# Reading a nanobody interface, substitution by substitution

The target is a DapH/DapD/GlmU-related protein from Micromonospora, possibly just one domain of it. The binder is a 125-residue nanobody. Every structure and binding outcome described here is a computational prediction, not a measurement.

Target sequence: MTDVHWASHDGAQIAASADVDERATIRPGTRVWHLAQVREHASAGRNCVIGRGAYVGPGVRLGDNVKLQNHALVYEPAELADGSSSGRPRCSRTTSTRARSPRRGG

Starting design: EVQLLESGGGLVQPGGSLRLSCAASGRTDIVKSIGWFRQAPGKGREFVATIRWILGITYYGDSVKGRFTISRDNSKNTAYLQMNSLRAEDTAVYYCAAGSFGTRVLLRESEYDYWGQGTQVTVSS

Modelled complex:
């Protein structure tokens, strides 16, 4: 079976094709799927899902149990509270408790 | 310029173990990733394992997963490949390689800029 080639990181799993900056923080239980990118100083809490092709911008903060759907775009200065989910490409943050872009034109 | 020196190769019986070392010197501050590759006679070079230097993210080729473990000691600028449960098909020259670009977990072979000269591992009864 050759579906996903998982790399290991302190209890997190990161797809071999994913791009995680050395200054990012990924907590245990989180999965970073194919072609996802996690930029410098970004952080993801425990048990998150960072979907295929999702982008987590510099300094973006994801709480625990955050689910980013495939190709989600989360730009600084976003902060996504525990249990948040995002299914659409958006930019900029909307609230401290949600993973949504306040930039409606993007 | 980064120089890599492999050591720890040798002759071992099937089921045995060896630990390879890859010591980096020179501009070691630019090393972002270490990979191990191997080449048996008459075959192409095969990816074995890789580790991202700072975060320690590890990934293994299917043929060695569960038997080999890659690790590193940042204070010694050295990566290690612990090879357990060795089989005849593991016989090869083992090369370490260093990549200095990017943050992707798995690099293509052409993205490793610095290569050691290799160390021979022979698994034979």
């Amino acid at each position: 079976m050759t579906d996903v080639h998982w790399a290991s990181h302190d209890g997190a799993q990161i797809a071999a094709s994913a791009d995680v900056d050395e200054r990012a923080t990924i907590r245990p239980g989180t999965r970073v799927w194919h072609l996802a990118q996690v930029r410098e100083h970004a952080s993801a809490g425990r048990n998150c899902v960072i979907g295929r092709g999702a982008y987590v911008g510099p300094g973006v903060r994801l709480g625990d149990n955050v689910k980013l759907q495939n190709h989600a775009l989360v730009y600084e200065p976003a902060e996504l509270a525990d249990g948040s989910s995002s299914g659409r490409p958006r930019c900029s943050r909307t609230t401290s408790t949600r993973a949504r872009s306040p930039r409606r034109g993007g | 310029e980064v120089q890599l020196l492999e050591s720890g190769g040798g002759l071992v019986q099937p089921g045995g173990s060896l630990r390879l070392s890859c010591a980096a010197s020179g501009r070691t501050d630019i090393v972002k990733s270490i990979g191990w590759f191997r080449q048996a006679p008459g075959k192409g070079r095969e990816f074995v394992a890789t580790i991202r230097w700072i975060l320690g993210i590890t990934y293994y080729g299917d043929s060695v997963k569960g038997r080999f473990t890659i690790s590193r000691d940042n204070s010694k600028n050295t990566a290690y490949l612990q090879m357990n449960s060795l089989r005849a098909e593991d016989t090869a020259v083992y090369y370490c390689a260093a990549g200095s670009f990017g943050t992707r977990v798995l690099l293509r072979e052409s993205e490793y800029d610095y290569w050691g000269q290799g160390t021979q591992v022979t698994v034979s009864s």

Residues are numbered sequentially along each chain, not by an antibody scheme.

The starting design sits against the target's N-terminal strands and loops. From CDR1, K32 forms a salt bridge with target E22. In CDR2, I54, L55 and I57 cover a patch made of target H9, I14 and E22, T58 pairs its backbone with target S8, and Y59 lies across target H5, W6, A7 and A16. CDR3 residues T103 to L106 run along the target loop from A16 to D21. This design is our current lead at the outset.

## 1. L106P

Problem: What does L106P do in CDR3?

Solution: Predicted affinity falls sharply. L106 rests against target A16 and shares a backbone hydrogen bond with it, whereas the variant cannot be placed reliably. Proline has no amide hydrogen to donate, and in this design the loop may be unable to compensate.

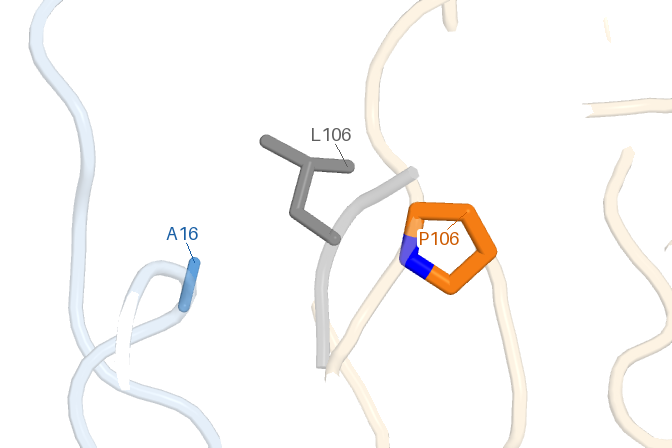
L106P beside target A16, with the old side chain in gray, the new one in orange and target residues in blue. These views use one predicted model apiece and draw its polar contacts as dashes; the text follows the consensus of the predictions, so the two can differ.

## 2. I57M+V105A

Problem: How does I57M+V105A, spanning CDR2 and CDR3, fare?

Solution: It ranks far worse, with no dependable binding pose. I57 contacts target H9 and I14, while V105 touches target A16 and pairs backbones with target A18. Methionine is more flexible and alanine smaller, so either could loosen the fit.

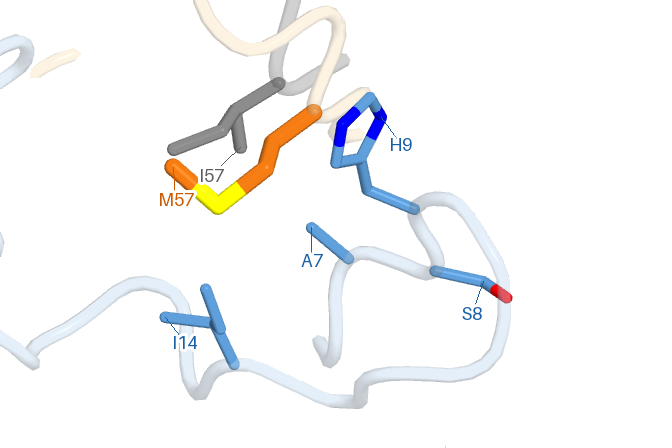
I57M with target A7, S8, H9 and I14.

## 3. K32H

Problem: What follows from K32H in CDR1?

Solution: It is predicted to diminish binding greatly, and the pose becomes uncertain. Histidine is shorter than lysine and mostly uncharged at neutral pH, so it probably cannot maintain the salt bridge to target E22.

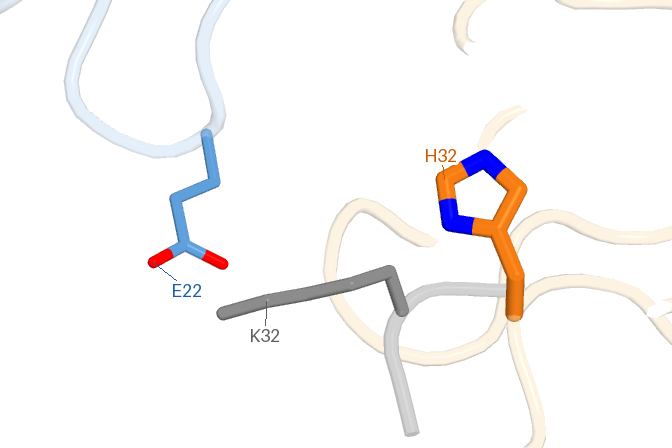
K32H next to target E22.

## 4. I57L+T103G

Problem: Where does I57L+T103G rank?

Solution: Far below the current lead, without a trustworthy pose. Leucine reshapes the side chain facing target H9 and I14. Glycine removes the threonine side chain, whose hydroxyl likely supplies the hydrogen bond to target D19, and makes CDR3 floppier. The two effects cannot be separated.

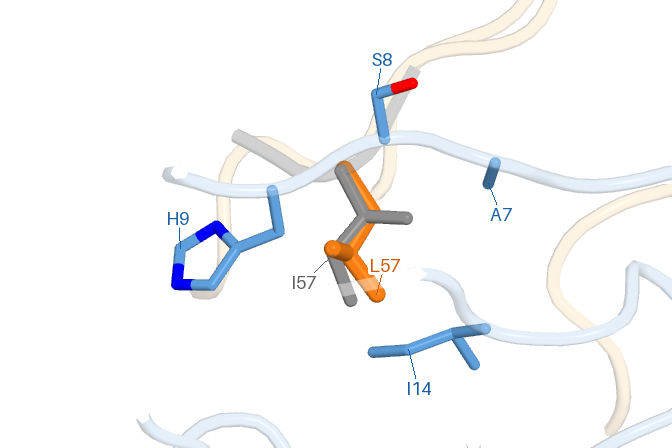
I57L with target A7, S8, H9 and I14.

## 5. L106D

Problem: How does CDR3 respond to L106D?

Solution: Predicted affinity drops steeply, and no convincing complex emerges. Aspartate could in principle keep the backbone bond to target A16, but putting a charge against that residue's methyl group is probably costly.

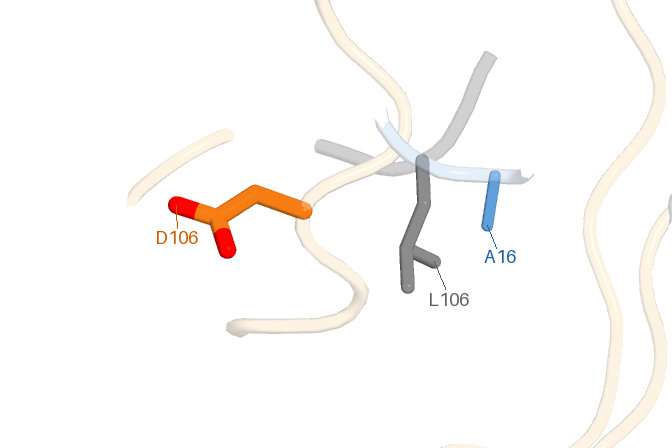
L106D near target A16, with the variant laid onto the earlier design's pose.

## 6. I54R+L106K

Problem: What happens when I54R+L106K adds positive charge?

Solution: The variant ranks much worse and finds no settled position. I54 leans on target E22, and L106 on target A16. Arginine might seem a natural partner for glutamate, but both substitutions trade a nonpolar contact for a long, charged chain, and either may be responsible.

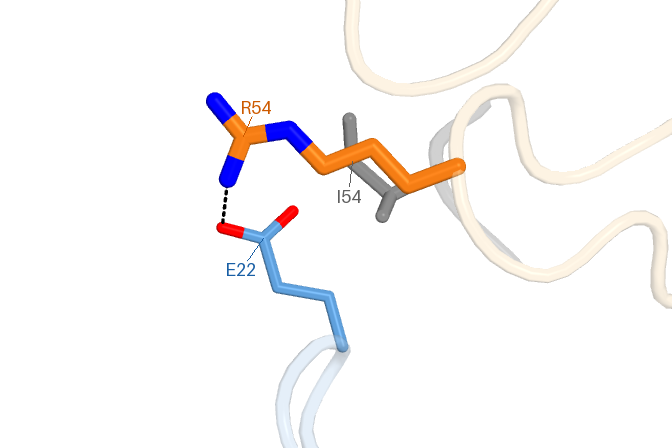
I54R beside target E22.

## 7. Y59D+R104Y

Problem: What does Y59D+R104Y do to predicted binding?

Solution: It weakens it severely, leaving the pose unresolved. Y59 hydrogen-bonds to target H5 and covers a surface too broad for aspartate to span. Meanwhile a rigid ring replaces the flexible R104 beside target S17. Both are plausible causes.

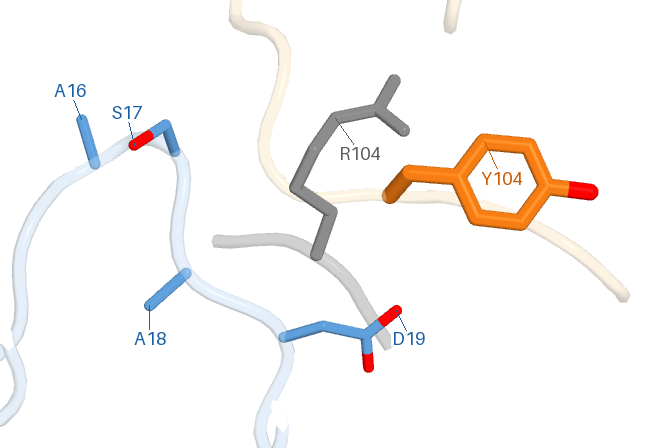
R104Y with target A16, S17, A18 and D19, laid onto the earlier design's pose.

## 8. R104N

Problem: How does R104N compare with the current lead?

Solution: It ranks far worse and cannot be positioned with confidence. R104 only rests against target S17, which hardly explains so large a loss. Its length, or its positive charge near target D19, may matter.

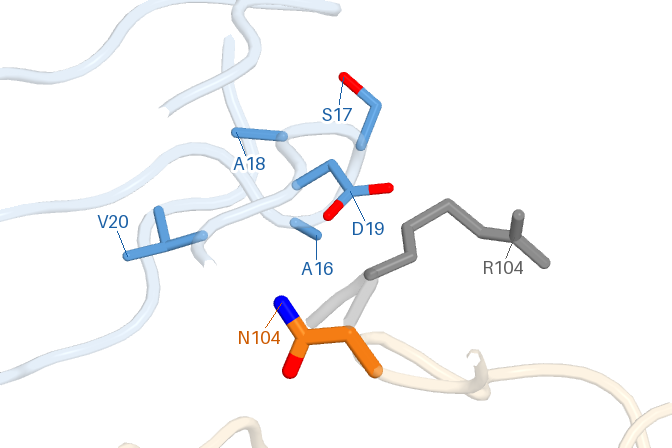
R104N along target A16 to V20, laid onto the earlier design's pose.

## 9. L55F

Problem: What is the effect of L55F in CDR2?

Solution: Predicted affinity plunges, and the docking becomes unreliable. L55 sits against target H9 and E22 and makes a backbone hydrogen bond to that histidine. A phenyl ring may be too bulky for the space.

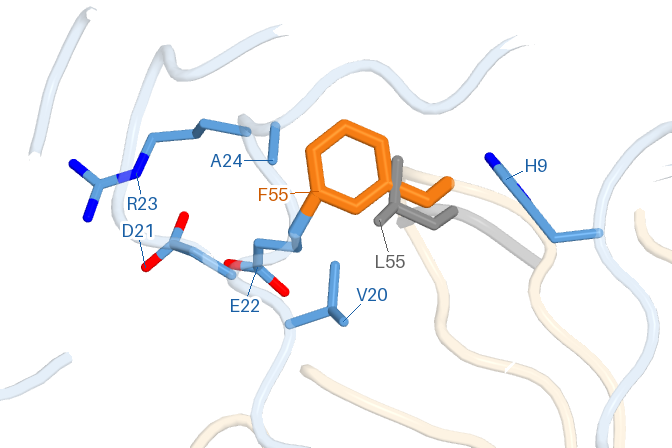
L55F with target H9 and V20 to A24.

## 10. T103V

Problem: What comes of T103V, a swap between similar shapes?

Solution: A much worse ranking, with no credible pose. T103 hydrogen-bonds to target D19, pairs backbones with target V20 and touches target D21. Valine puts a methyl where the hydroxyl was, which suggests that this acidic stretch needs a polar partner.

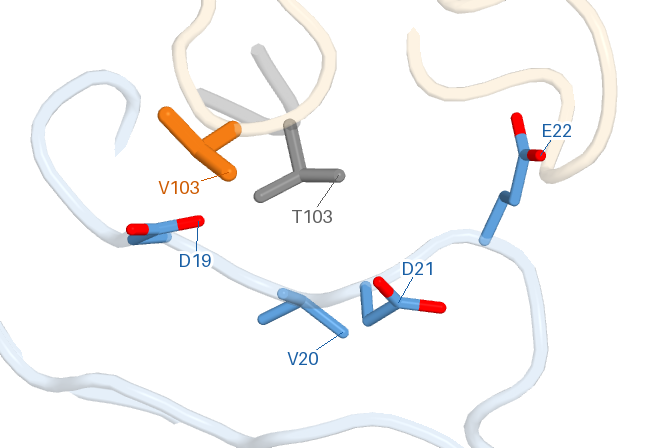
T103V with target D19, V20, D21 and E22.

## 11. D29S+L55I

Problem: How does D29S+L55I, spanning CDR1 and CDR2, fare?

Solution: It ranks better and becomes the current lead. Position 29 has no consistent target contact before or after, and I55 keeps leucine's contacts with target H9 and E22. Elsewhere, R52 gains a hydrogen bond to the backbone of target V20 and I57 now touches that valine, while R104 loses contact with target S17. CDR2 may be seated more snugly, but neither substitution can be credited alone.

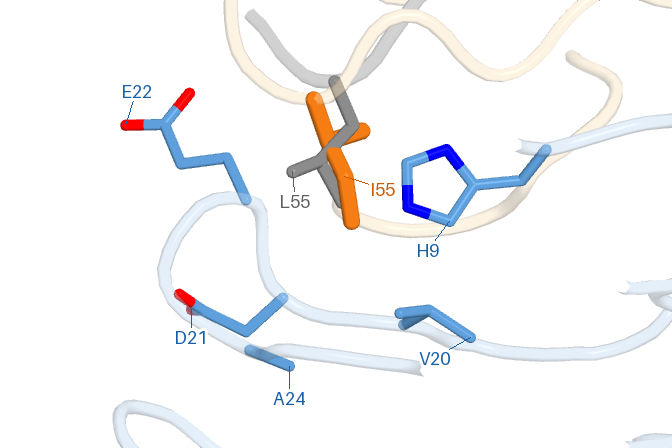
L55I with target H9, V20, D21, E22 and A24.

## 12. I55V

Problem: What does trimming a side chain with I55V do?

Solution: It is predicted to diminish binding sharply, and the pose is no longer dependable. Valine may be too short to fill the space by target H9 and E22. Together with L55F, this points to a narrow size preference.

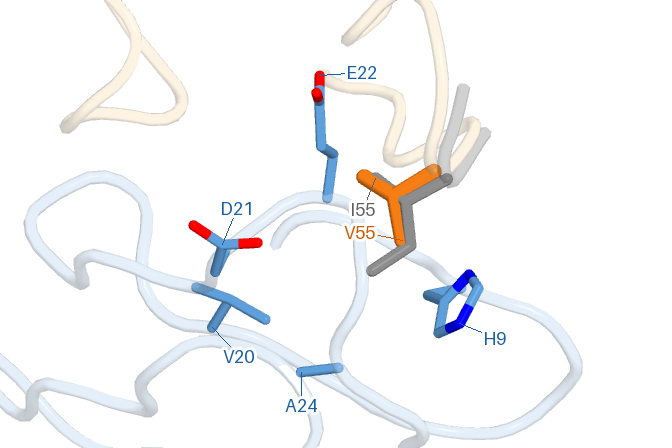
I55V with target H9, V20, D21, E22 and A24.

## 13. V105F

Problem: Where does V105F rank?

Solution: Far behind the current lead, with its placement in doubt. V105 lies against target A16, close enough to the loop to pair backbones with target A18. A large ring would plausibly push the chains apart.

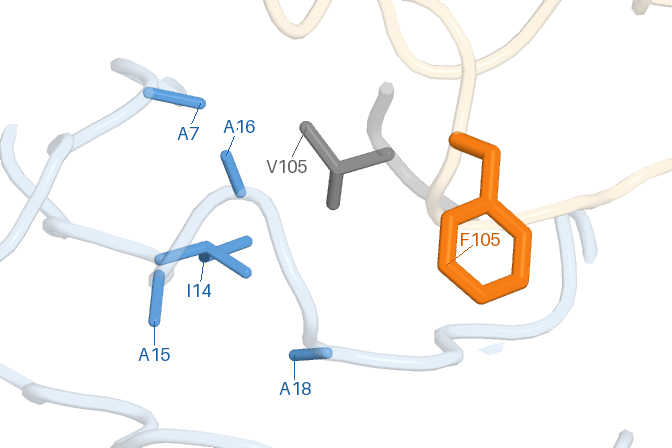
V105F with target A7, I14, A15, A16 and A18, laid onto the earlier design's pose.

## 14. Y59R+L106A

Problem: What follows from Y59R+L106A?

Solution: Predicted affinity falls a long way, and no clear binding mode remains. Arginine replaces the aromatic ring lying across target H5, W6 and A7, while alanine offers target A16 less surface than leucine does. Either change could account for it.

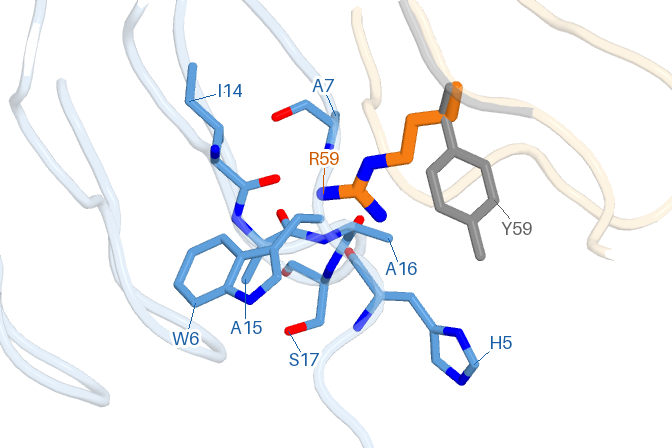
Y59R with target H5 to A7 and I14 to S17, laid onto the earlier design's pose.

## 15. G56A

Problem: What does adding a methyl group through G56A do?

Solution: It is predicted to boost binding, and the variant takes over as the current lead. G56 only grazes target S8 and H9, whereas A56 makes a backbone hydrogen bond to target H9, and I55 gives up its own. Since that bond merely moves, the benefit may come from alanine stiffening the CDR2 turn.

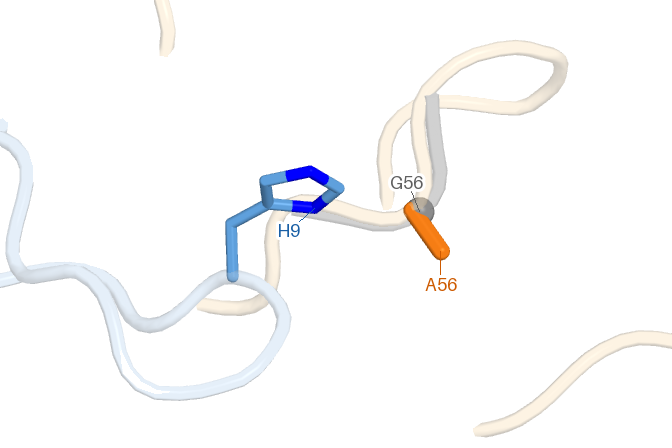
G56A beside target H9.

## 16. A56M+V105R

Problem: How does A56M+V105R compare?

Solution: It ranks much worse and yields no reliable complex. A56 sits at target H9, and in the current lead V105 touches target I14 and A16. Both replacements are far larger, and arginine brings charge to a nonpolar patch, so either may disrupt the fit.

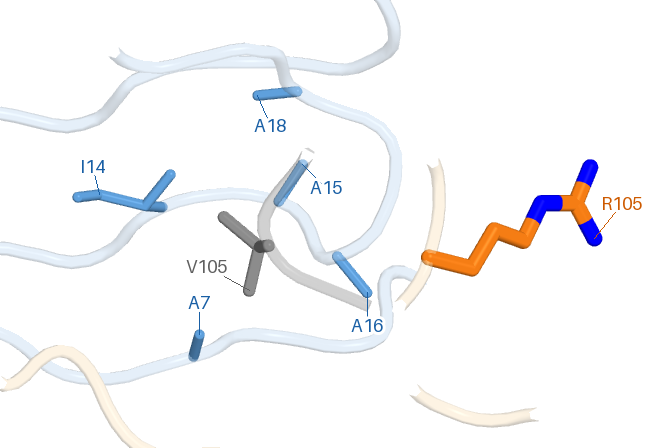
V105R with target A7, I14, A15, A16 and A18, laid onto the earlier design's pose.

## 17. R52Y

Problem: What is the effect of R52Y in CDR2?

Solution: Predicted affinity drops heavily, and the pose is uncertain. R52 hydrogen-bonds to the backbone of target V20. Tyrosine probably cannot reproduce that geometry, and it also removes a positive charge near an acidic loop.

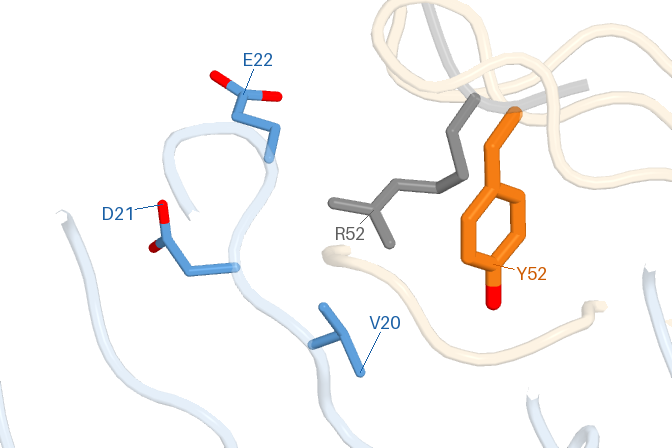
R52Y with target V20, D21 and E22.

## 18. L106P

Problem: What does L106P do in a design carrying D29S+L55I+G56A?

Solution: Here it ranks better and becomes the current lead. P106 has no lasting target contact, but V105 takes over the backbone pairing with target A16, and R104 gains a hydrogen bond to the backbone of target S17. I55 recovers its backbone bond to target H9, though it no longer lies against that residue. I57 loses contact with target V20, and Y59 with target A16.

Proline seems to favor a shifted alignment of CDR3. The same substitution ranks far worse in the starting design, so the intervening changes apparently allow the shift, although the contacts do not show how.

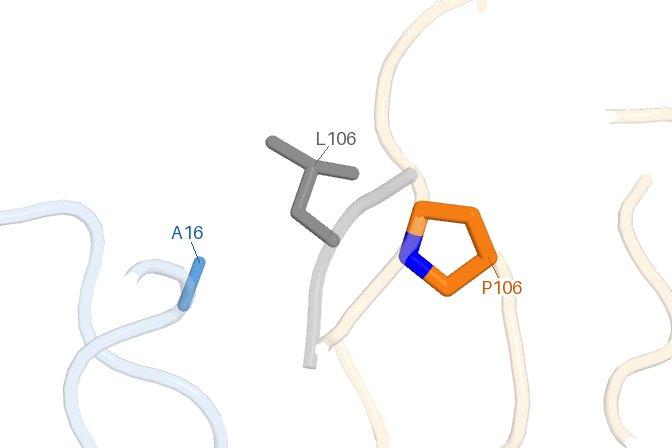
L106P beside target A16.

## 19. R104P

Problem: How does CDR3 respond to R104P?

Solution: The variant ranks far worse and has no well-defined pose. R104 now hydrogen-bonds to the backbone of target S17 and rests against target D19. Proline removes its reach and charge and constrains the backbone, any of which could upset the loop.

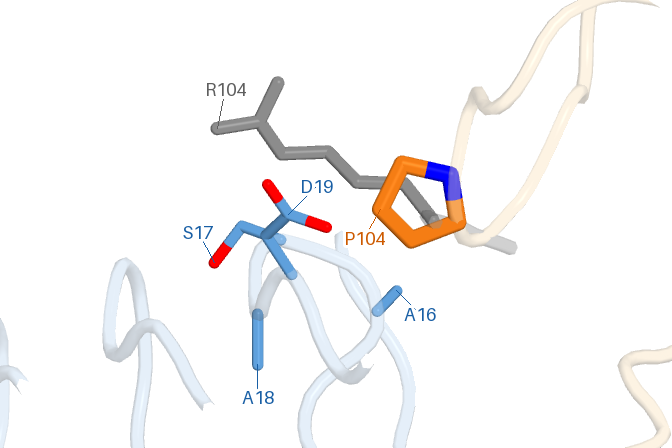
R104P with target A16, S17, A18 and D19.

## What this target wants

The best design overall is variant 18, which carries D29S+L55I+G56A+L106P. It ranks far better than the start, and its interface is predicted with confidence.

Final design: EVQLLESGGGLVQPGGSLRLSCAASGRTSIVKSIGWFRQAPGKGREFVATIRWIIAITYYGDSVKGRFTISRDNSKNTAYLQMNSLRAEDTAVYYCAAGSFGTRVPLRESEYDYWGQGTQVTVSS

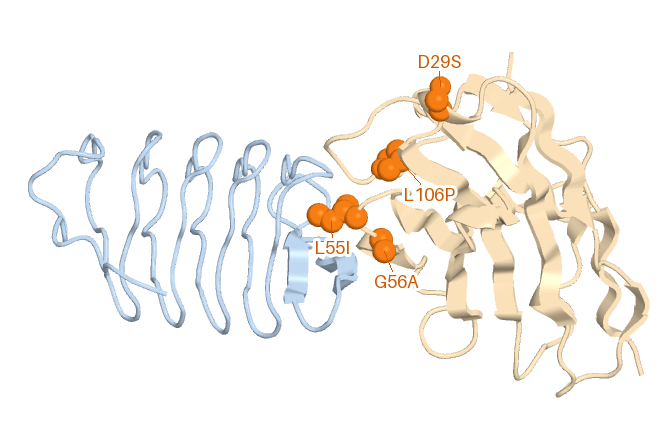
The whole final complex, with the target in pale blue, the binder in pale orange and side chains that differ from the start as orange spheres.

The predictions favor polar partners for the target's acidic loop: K32 for the salt bridge with target E22, R52 for the backbone of target V20, and the T103 hydroxyl for target D19. They also favor the long, positive R104 beside target S17 and D19.

In CDR2, they favor a medium-sized aliphatic residue at 55, ideally with a small alanine at 56, both making backbone bonds to target H9. T58 pairs backbones with target S8. I54, I57 and the aromatic Y59 supply the surrounding fit and look worth keeping, though each was changed only alongside another residue.

In CDR3, a compact V105 pairs with target A16, and L107 rests against target H5 and A16. Proline at 106 is favored only with the other retained substitutions in place.

The predictions argue against aromatic rings at 52, 55 and 105, valine at 55 or 103, histidine at 32, asparagine or proline at 104, and charged side chains facing target A16.